The target is ribosomal RNA small subunit methyltransferase G from Anaerofustis.

Target sequence: MDLREYLKAGLKKSGIEIEDNKAEKLLKFMEIVLRENKKFNLTAITDEKEFIEKHIIDSAIAVKYIKNEGKLIDIGSGAGMPGIIIKILNDDMDILLLDSLNKRVNYLNETIKELELNNIEAIHARAEELSHDKDYRESFDYVTARAVAKLNVLTEYTTPFIKSGGKFIALKGSRGNEELEESKNAIGSLSCKLLDTHKINLPYSNAERDIIVIEKIKPTLDRYPRKQAKIKKSPL

Starting nanobody, numbered sequentially along its chain: QVQLQESGGGLVQAGGSLRLSCAASGSISSSDSMGWYRQAPGKQREFVAISRNGIKLYAGSVKGRFTISRDNAKNTVYLQMNSLEPEDTAVYYCNVGVSFKQYWGQGTQVTVSA

In silico complex, binder last:
């Protein structure tokens, strides 16, 4: 089974059918990441079929919870997951990729250019600093994070970016629901509510994922987000 | 303005099939969203399937059983529903999204008996 068929079959098992032009752009993105990975440490996953499942399909599932309109910020984009994959699938969205490492931001912007994507850019900033800037605070319809931090910490880094009525889509591994129990105070303190949780399995490995959808119900208090040291030492 | 006319609902036994149709009047491009939502008694309206701009999305509860398709020449979207289960019983609504506006049909009842 060639890589395009493998990608499309896996997406179809996940409730996502795409036309060939989107499939080709997703595979071109993989080609760029694997090429650049030889120079940078963008991902530990270098097998193409594993990349398709664990990065492309894993990220693509988010579009089931995100309309193809409005503004999205992707926190800690890294190699470009999920942000670039969402952009390829939801090409009418305005997307901002945020990363705190300048070399990754440069890589992301070159990748955007090579993929010929419009209305998307990467910027070098810390989330807890940028969300105090009035041009970015509460300016987005969606925020995504596929990240290393626990959900209560992520919620503080992410939700000040979101408009009232907007959504934080958290892409978690198999323990997302356990993290959710620890995050009830953070969600409430950040003027949010839990909308939904989805437990899914990836189509080939059956690896388990938790997708957590959090809604912003009113503006975030000005004291949030706190400085990084406080967030890490005393999570909400 | 967009006007929507659904058809194809009805009563069917579990395991059976139905095909819903929704014809739209007005200016709709192939990149605009056309799809289906459903609402069971006492529940909120939920997403079923959407077709737009080179992508089709399915709710997890219907993937593999339902197929969305569209005839752009007729401005018509279809939902082929196979292997129907009693839990699929609902009013099914056609939805069209054009330039940030949402248009809804009147709904068509689908009832799946055990």
């Amino acid at each position: 089974m060639d890589l395009r068929e493998y990608l499309k079959a896996g997406l179809k098992k996940s409730g996502i059918e795409i036309e060939d032009n989107k499939a080709e752009k997703l595979l071109k993105f993989m080609e760029i990441v694997l090429r650049e990975n030889k120079k940078f440490n963008l991902t530990a996953i270098t097998d193409e079929k594993e990349f398709i499942e664990k990065h492309i399909i894993d990220s693509a599932i988010a579009v089931k919870y995100i309309k193809n309109e409005g503004k999205l910020i992707d926190i800690g984009s890294g190699a470009g997951m999920p942000g670039i994959i969402i952009k390829i699938l939801n090409d009418d969205m305005d997307i901002l990729l945020l990363d705190s490492l300048n070399k990754r931001v440069n890589y992301l912007n070159e990748t955007i250019k090579e993929l010929e994507l419009n209305n998307i850019e990467a910027i070098h900033a810390r989330a807890e600093e940028l969300s105090h800037d009035k041009d970015y605070r509460e300016s987005f319809d969606y925020v995504t994070a596929r990240a290393v931090a626990k959900l209560n910490v992520l919620t503080e880094y992410t939700t000040p970016f979101i408009k009232s009525g907007g959504k934080f889509i958290a892409l978690k591994g198999s323990r997302g629901n356990e993290e959710l129990e620890e995050s009830k105070n953070a969600i409430g303190s950040l003027s949010c509510k839990l909308l939904d949780t989805h437990k899914i399995n990836l189509p080939y490995s059956n690896a388990e994922r938790d997708i957590i959808v959090i809604e912003k119900i009113k503006p975030t208090l000005d004291r949030y987000p706190r400085k990084q040291a406080k967030i890490k030492k005393s999570p909400l | 303005q967009v006007q929507l006319q659904e058809s194809g609902g009805g009563l069917v036994q579990a395991g059976g099939s139905l095909r819903l149709s929704c014809a739209a009047s007005g200016s709709i491009s192939s990149s605009d969203s056309m799809g289906w939502y459903r609402q069971a008694p006492g529940k909120q309206r939920e997403f079923v399937a959407i077709s737009r701009n080179g992508i089709k999305l399915y709710a997890g509860s219907v993937k593999g059983r339902f197929t969305i398709s569209r005839d752009n020449a007729k401005n018509t979207v279809y939902l082929q529903m196979n292997s129907l289960e009693p839990e699929d019983t609902a009013v099914y609504y056609c939805n069209v999204g054009v330039s940030f506006k949402q248009y809804w049909g009147q709904g068509t009842q689908v009832t799946v008996s055990a």

All structures and binding effects here come from computation rather than measurement.

## Mutant 1

The R52N/G54A/Y58Q/F100L mutant's predicted affinity sinks far below that of the starting design, the initial template. In the template, binder R52 touches target N68 and N90, G54 pairs with the backbone of target E19, Y58 rests on target G15 and E17, and F100 on target E69. The mutant cannot be placed reliably, so no single mutation can be blamed.

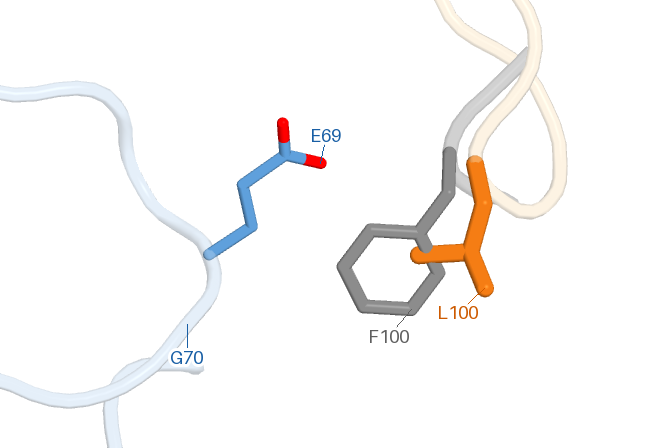
F100L overlaid on the template's pose near target E69 and G70, with the old side chain gray, the new one orange and target residues blue. Throughout, dashed lines are the polar contacts of just the one model drawn; the text counts only contacts that most of the models share.

## Mutant 2

For S31R/I55V, the prediction is enhanced binding, and this becomes the template. Binder S31 has no lasting contact, whereas R31 forms salt bridges with target D91 and D92. The smaller V55 keeps target I18 and meets K22 but leaves I16. Charge pairing plausibly helps, although the two mutations are not separated.

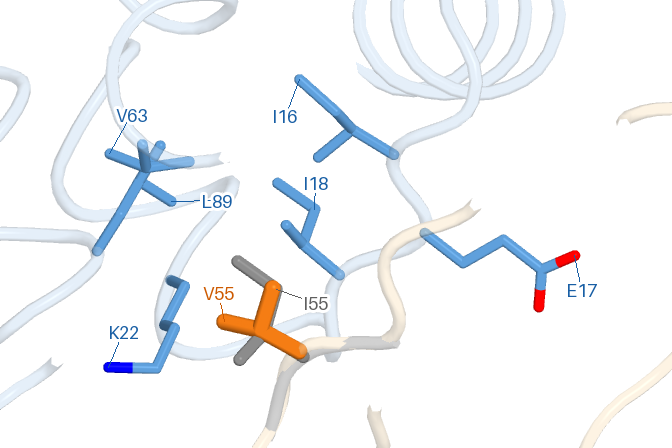
I55V among target I16, I18, K22 and L89.

## Mutant 3

With R52N/G54N/F100L/Q102R, the binder is predicted to hold the target far less firmly. No dependable complex emerges. Binder Q102 only grazes the target beforehand, but R52 hydrogen-bonds to the backbone of target V63 and I66, which a shorter asparagine may not reach.

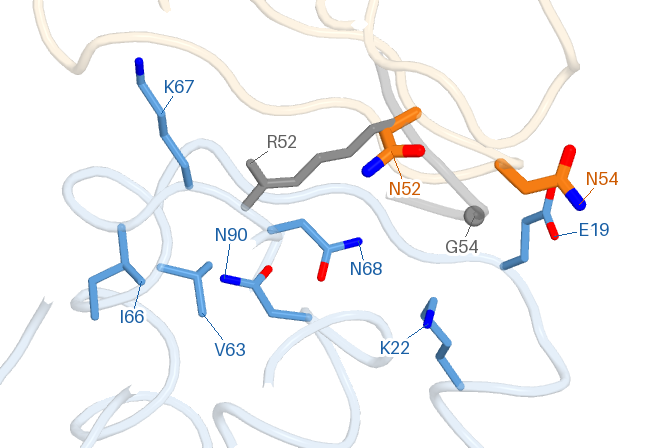
R52N/G54N overlaid on the template's pose near target E19, V63, I66 and N90.

## Mutant 4

The F100R mutant's predicted affinity rises above the template's, and the mutation is carried forward. Like phenylalanine, the arginine lies against target E69, but it adds a salt bridge to target D141. These acidic neighbours apparently outweigh the like charge of target K163 nearby.

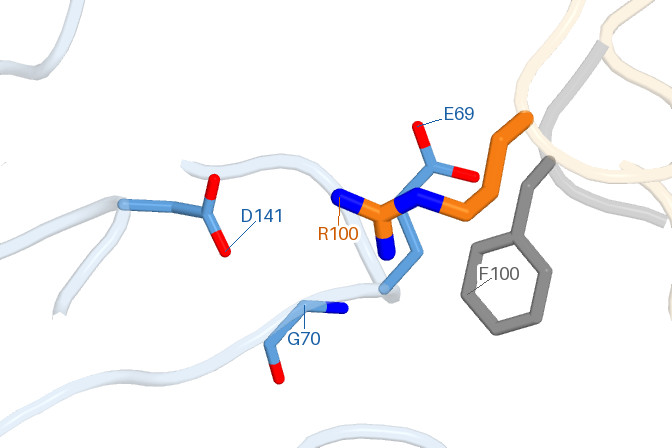
F100R beside target E69, G70 and D141.

## Mutant 5

For N53Y/L57Y/Y58D/R100Y, the prediction is greatly reduced binding, with no trustworthy pose. Possible causes include losing the bonds from binder N53 to target D91 and from R100 to target D141, crowding the site of L57, and placing aspartate beside acidic target E17.

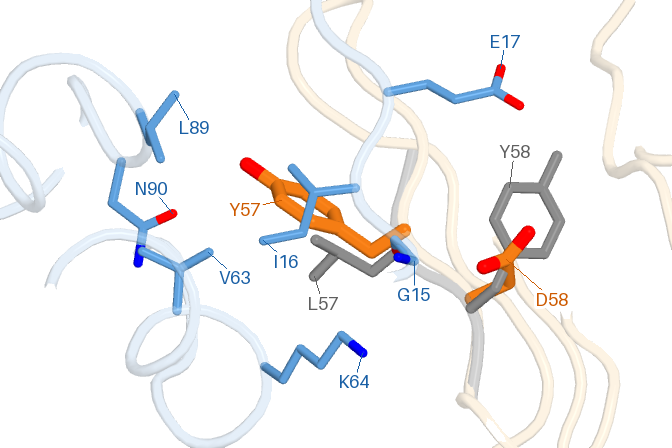
L57Y/Y58D overlaid on the template's pose near target G15, I16, E17 and V63.

## Mutant 6

With V55P, the binder is expected to grip far less firmly. Proline still touches target I18 and L89 and trades K22 for I16. Elsewhere, despite some new contacts, binder R31 loses target D91, and R52 loses target V63 and N68. Proline's rigid backbone may distort the loop.

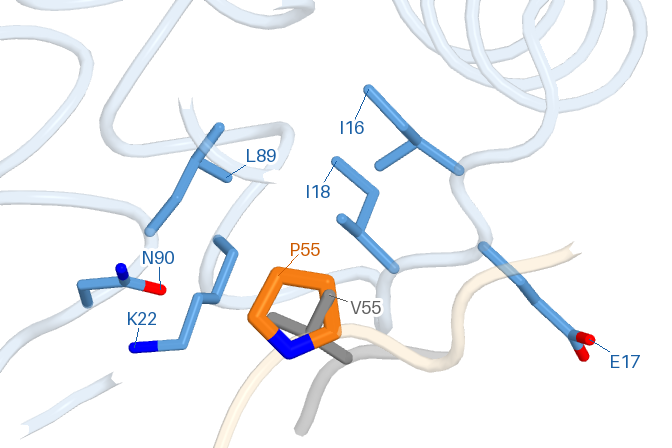
V55P among target I16, I18, K22 and L89.

## Mutant 7

The V55I/R100F mutant's predicted affinity falls below the template's. Both positions revert: I55 touches target I16 instead of K22, and F100 rests on target E69 and G70 without the D141 salt bridge. Given mutant 4, losing arginine could suffice to explain this, leaving valine's own contribution uncertain.

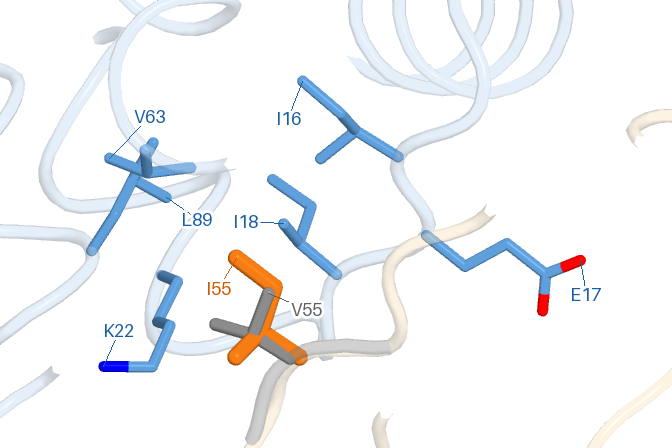
V55I among target I16, I18, K22 and L89.

## Mutant 8

For N53Y/L57E, the computed result is much weaker binding, and the binder finds no convincing placement. Its L57 normally lies against target I16, V63 and K64, a largely nonpolar surface where burying a carboxylate is probably costly. Tyrosine at 53 may also disrupt the hydrogen bond to target D91.

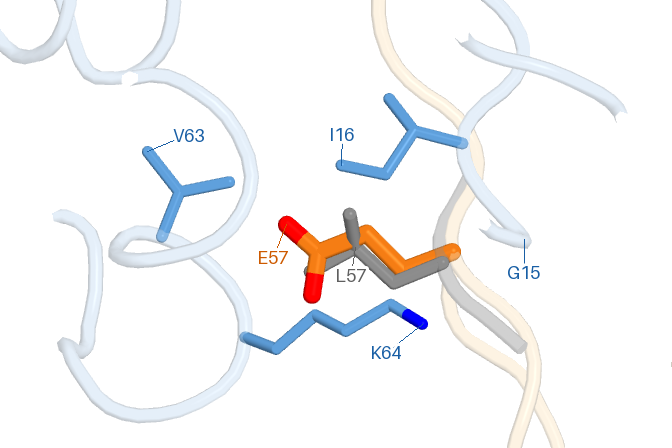
L57E near target G15, I16, V63 and K64.

## Mutant 9

With Y58H, the binder is predicted to hold less firmly. Histidine keeps the backbone hydrogen bonds to target G15 and K64, but its smaller ring no longer covers target G15 and E17. The salt bridge from binder R100 to target D141 also disappears, suggesting that tyrosine helps seat the wider interface.

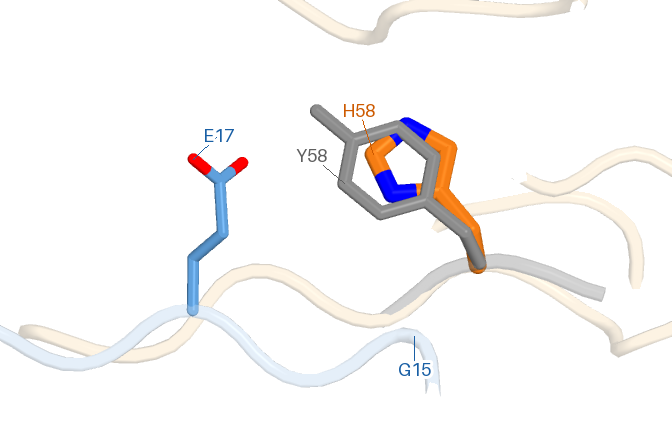
Y58H beside target G15 and E17.

## Mutant 10

The S99R mutant's predicted affinity stays about level with the template's, and the mutation is not kept. Neither side chain makes a persistent target contact, so the added charge seems to have no partner.

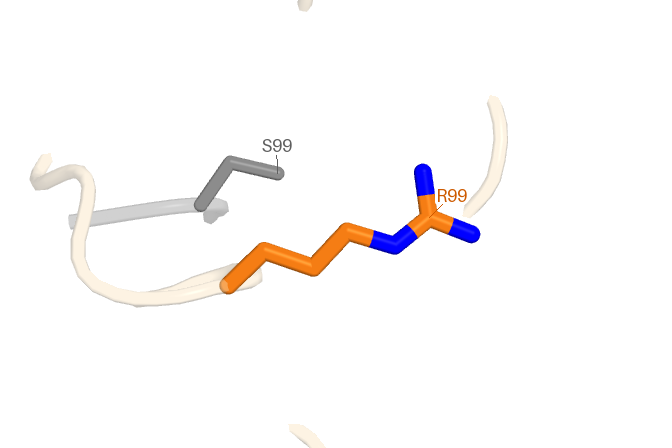
S99R, with no target residue close enough to draw.

## Mutant 11

For G97Y, the prediction is essentially unchanged binding, and the template keeps glycine. Tyrosine reaches target K67 and E69 from a position that had no stable contact, and the backbone of binder N53 gains a hydrogen bond to target K22. The contacts do not explain the lack of benefit.

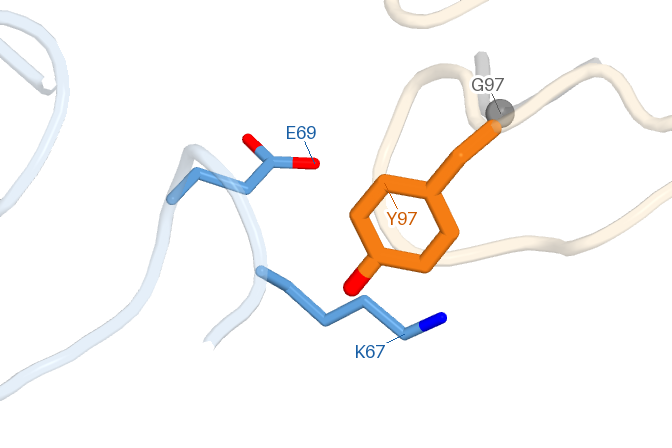
G97Y beside target K67 and E69.

## Mutant 12

With R31T/G54S, the modelled grip loosens. Binder S54 preserves the backbone pairing and adds hydrogen bonds to target E19 and N21, but T31 gives up the salt bridges to target D91 and D92. Binder R52 and R100 lose bonds too. Either mutation could contribute.

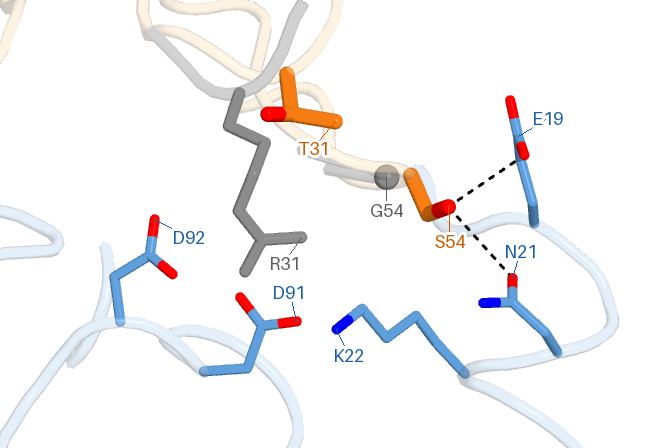
R31T/G54S with target E19, N21, K22, D91 and D92.

## Mutant 13

The R52N/K56R/L57F/R100I mutant's predicted affinity drops far below the template's. Binder R56 gains a salt bridge to target E17, and F57 keeps leucine's partners. However, N52 retains only target N90, while I100 loses target D141 and merely brushes E69. The losses appear to outweigh the gains.

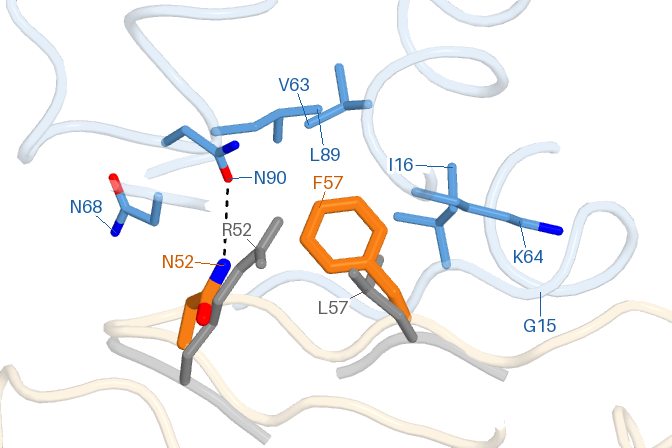
R52N/L57F with target I16, V63, K64, N68 and N90.

## Mutant 14

For G54L, the prediction is reduced binding. Leucine maintains the backbone bond to target E19 and adds packing against target E19 and K22, so the contacts offer no clear cause. The loop may prefer a shape that glycine adopts more easily.

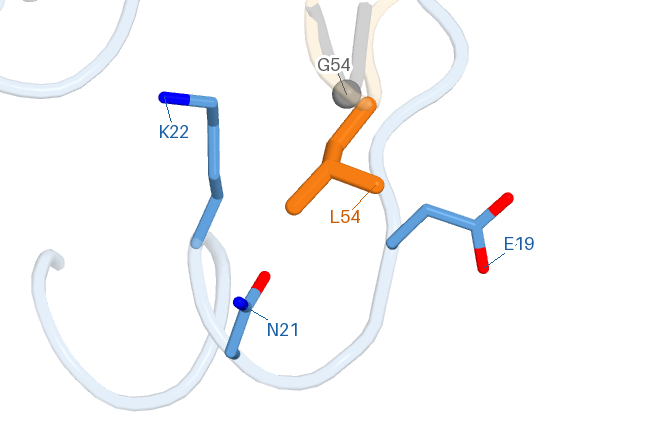
G54L beside target E19, N21 and K22.

## Mutant 15

With L57K/Y58H, the binder is predicted to hold far less firmly, and its position becomes uncertain. Y58H alone costs less, which implicates L57K. As with glutamate, a charged side chain probably suits target I16 and V63 poorly.

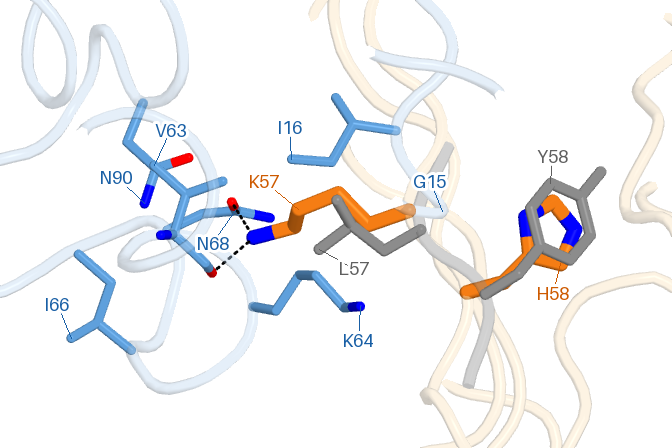
L57K/Y58H overlaid on the template's pose near target G15, I16, V63 and K64.

## Mutant 16

The R52Y/N53S/G97Y/Q102D mutant's predicted affinity rises above the template's, making it the new template. Binder Y52 gives up arginine's bonds to the target backbone but lies against target N68 and N90, still hydrogen-bonding to N90. Binder S53 keeps the bond to target D91 and adds one from its backbone to target K22. Binder Y97 meets target K67 and E69, while D102, like the glutamine before it, hardly touches. Since G97Y alone is neutral, the gain presumably needs at least one of the other mutations.

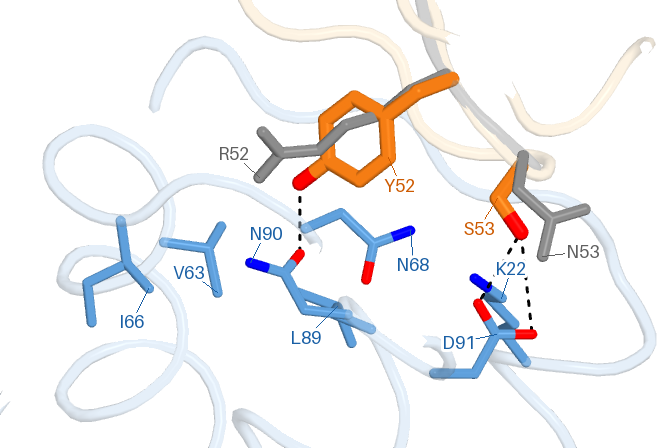
R52Y/N53S with target K22, N68, N90 and D91.

## Mutant 17

For Y52W/L57I, the prediction is little change in binding, and the template stands. Tryptophan still covers target N68 and N90, with its hydrogen bond moving to the backbone of target L89. Isoleucine keeps target V63 and K64 but leaves I16. Elsewhere, binder S53 loses its hydrogen bonds and S99 gains one to target E69, so the changes may cancel.

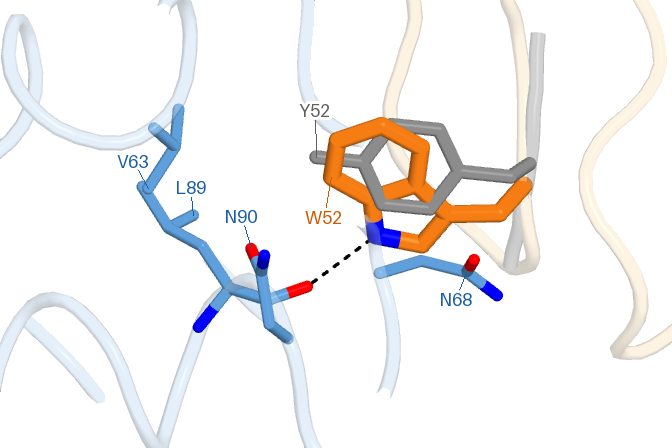
Y52W among target V63, N68, L89 and N90.

## What the target wants

The best design is mutant 16, carrying S31R/R52Y/N53S/I55V/G97Y/F100R/Q102D, and it is predicted to bind far better than the starting nanobody.

Final sequence: QVQLQESGGGLVQAGGSLRLSCAASGSISSRDSMGWYRQAPGKQREFVAISYSGVKLYAGSVKGRFTISRDNAKNTVYLQMNSLEPEDTAVYYCNVYVSRKDYWGQGTQVTVSA

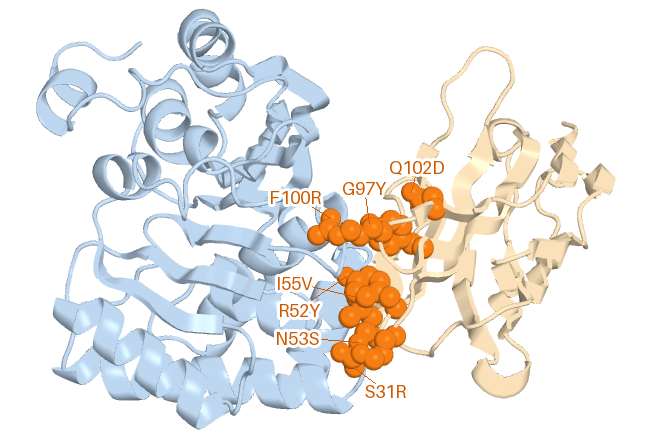
The final complex, with the target pale blue, the binder pale orange and side chains that differ from the start as orange spheres.

The predictions favor a binder whose residues 54, 56 and 58 pair backbone to backbone with target E19, E17 and G15. Along this stretch they prefer glycine at 54, a compact hydrophobic residue such as valine at 55, an aliphatic one at 57, and tyrosine at 58.

Around this core, they favor arginine where it meets acid: at binder 100 for target D141, and probably at binder 31 for target D91 and D92. Binder 52 accommodates a long or aromatic hydrogen-bond donor against target N68 and N90, and binder 53 a small polar residue facing target D91.

The models argue against proline at binder 55, leucine at 54 and histidine at 58 and, from combined mutations only, against charge at 57, asparagine at 52 and tyrosine at 53. Extra contacts or an unpartnered charge do not by themselves ensure better predicted binding.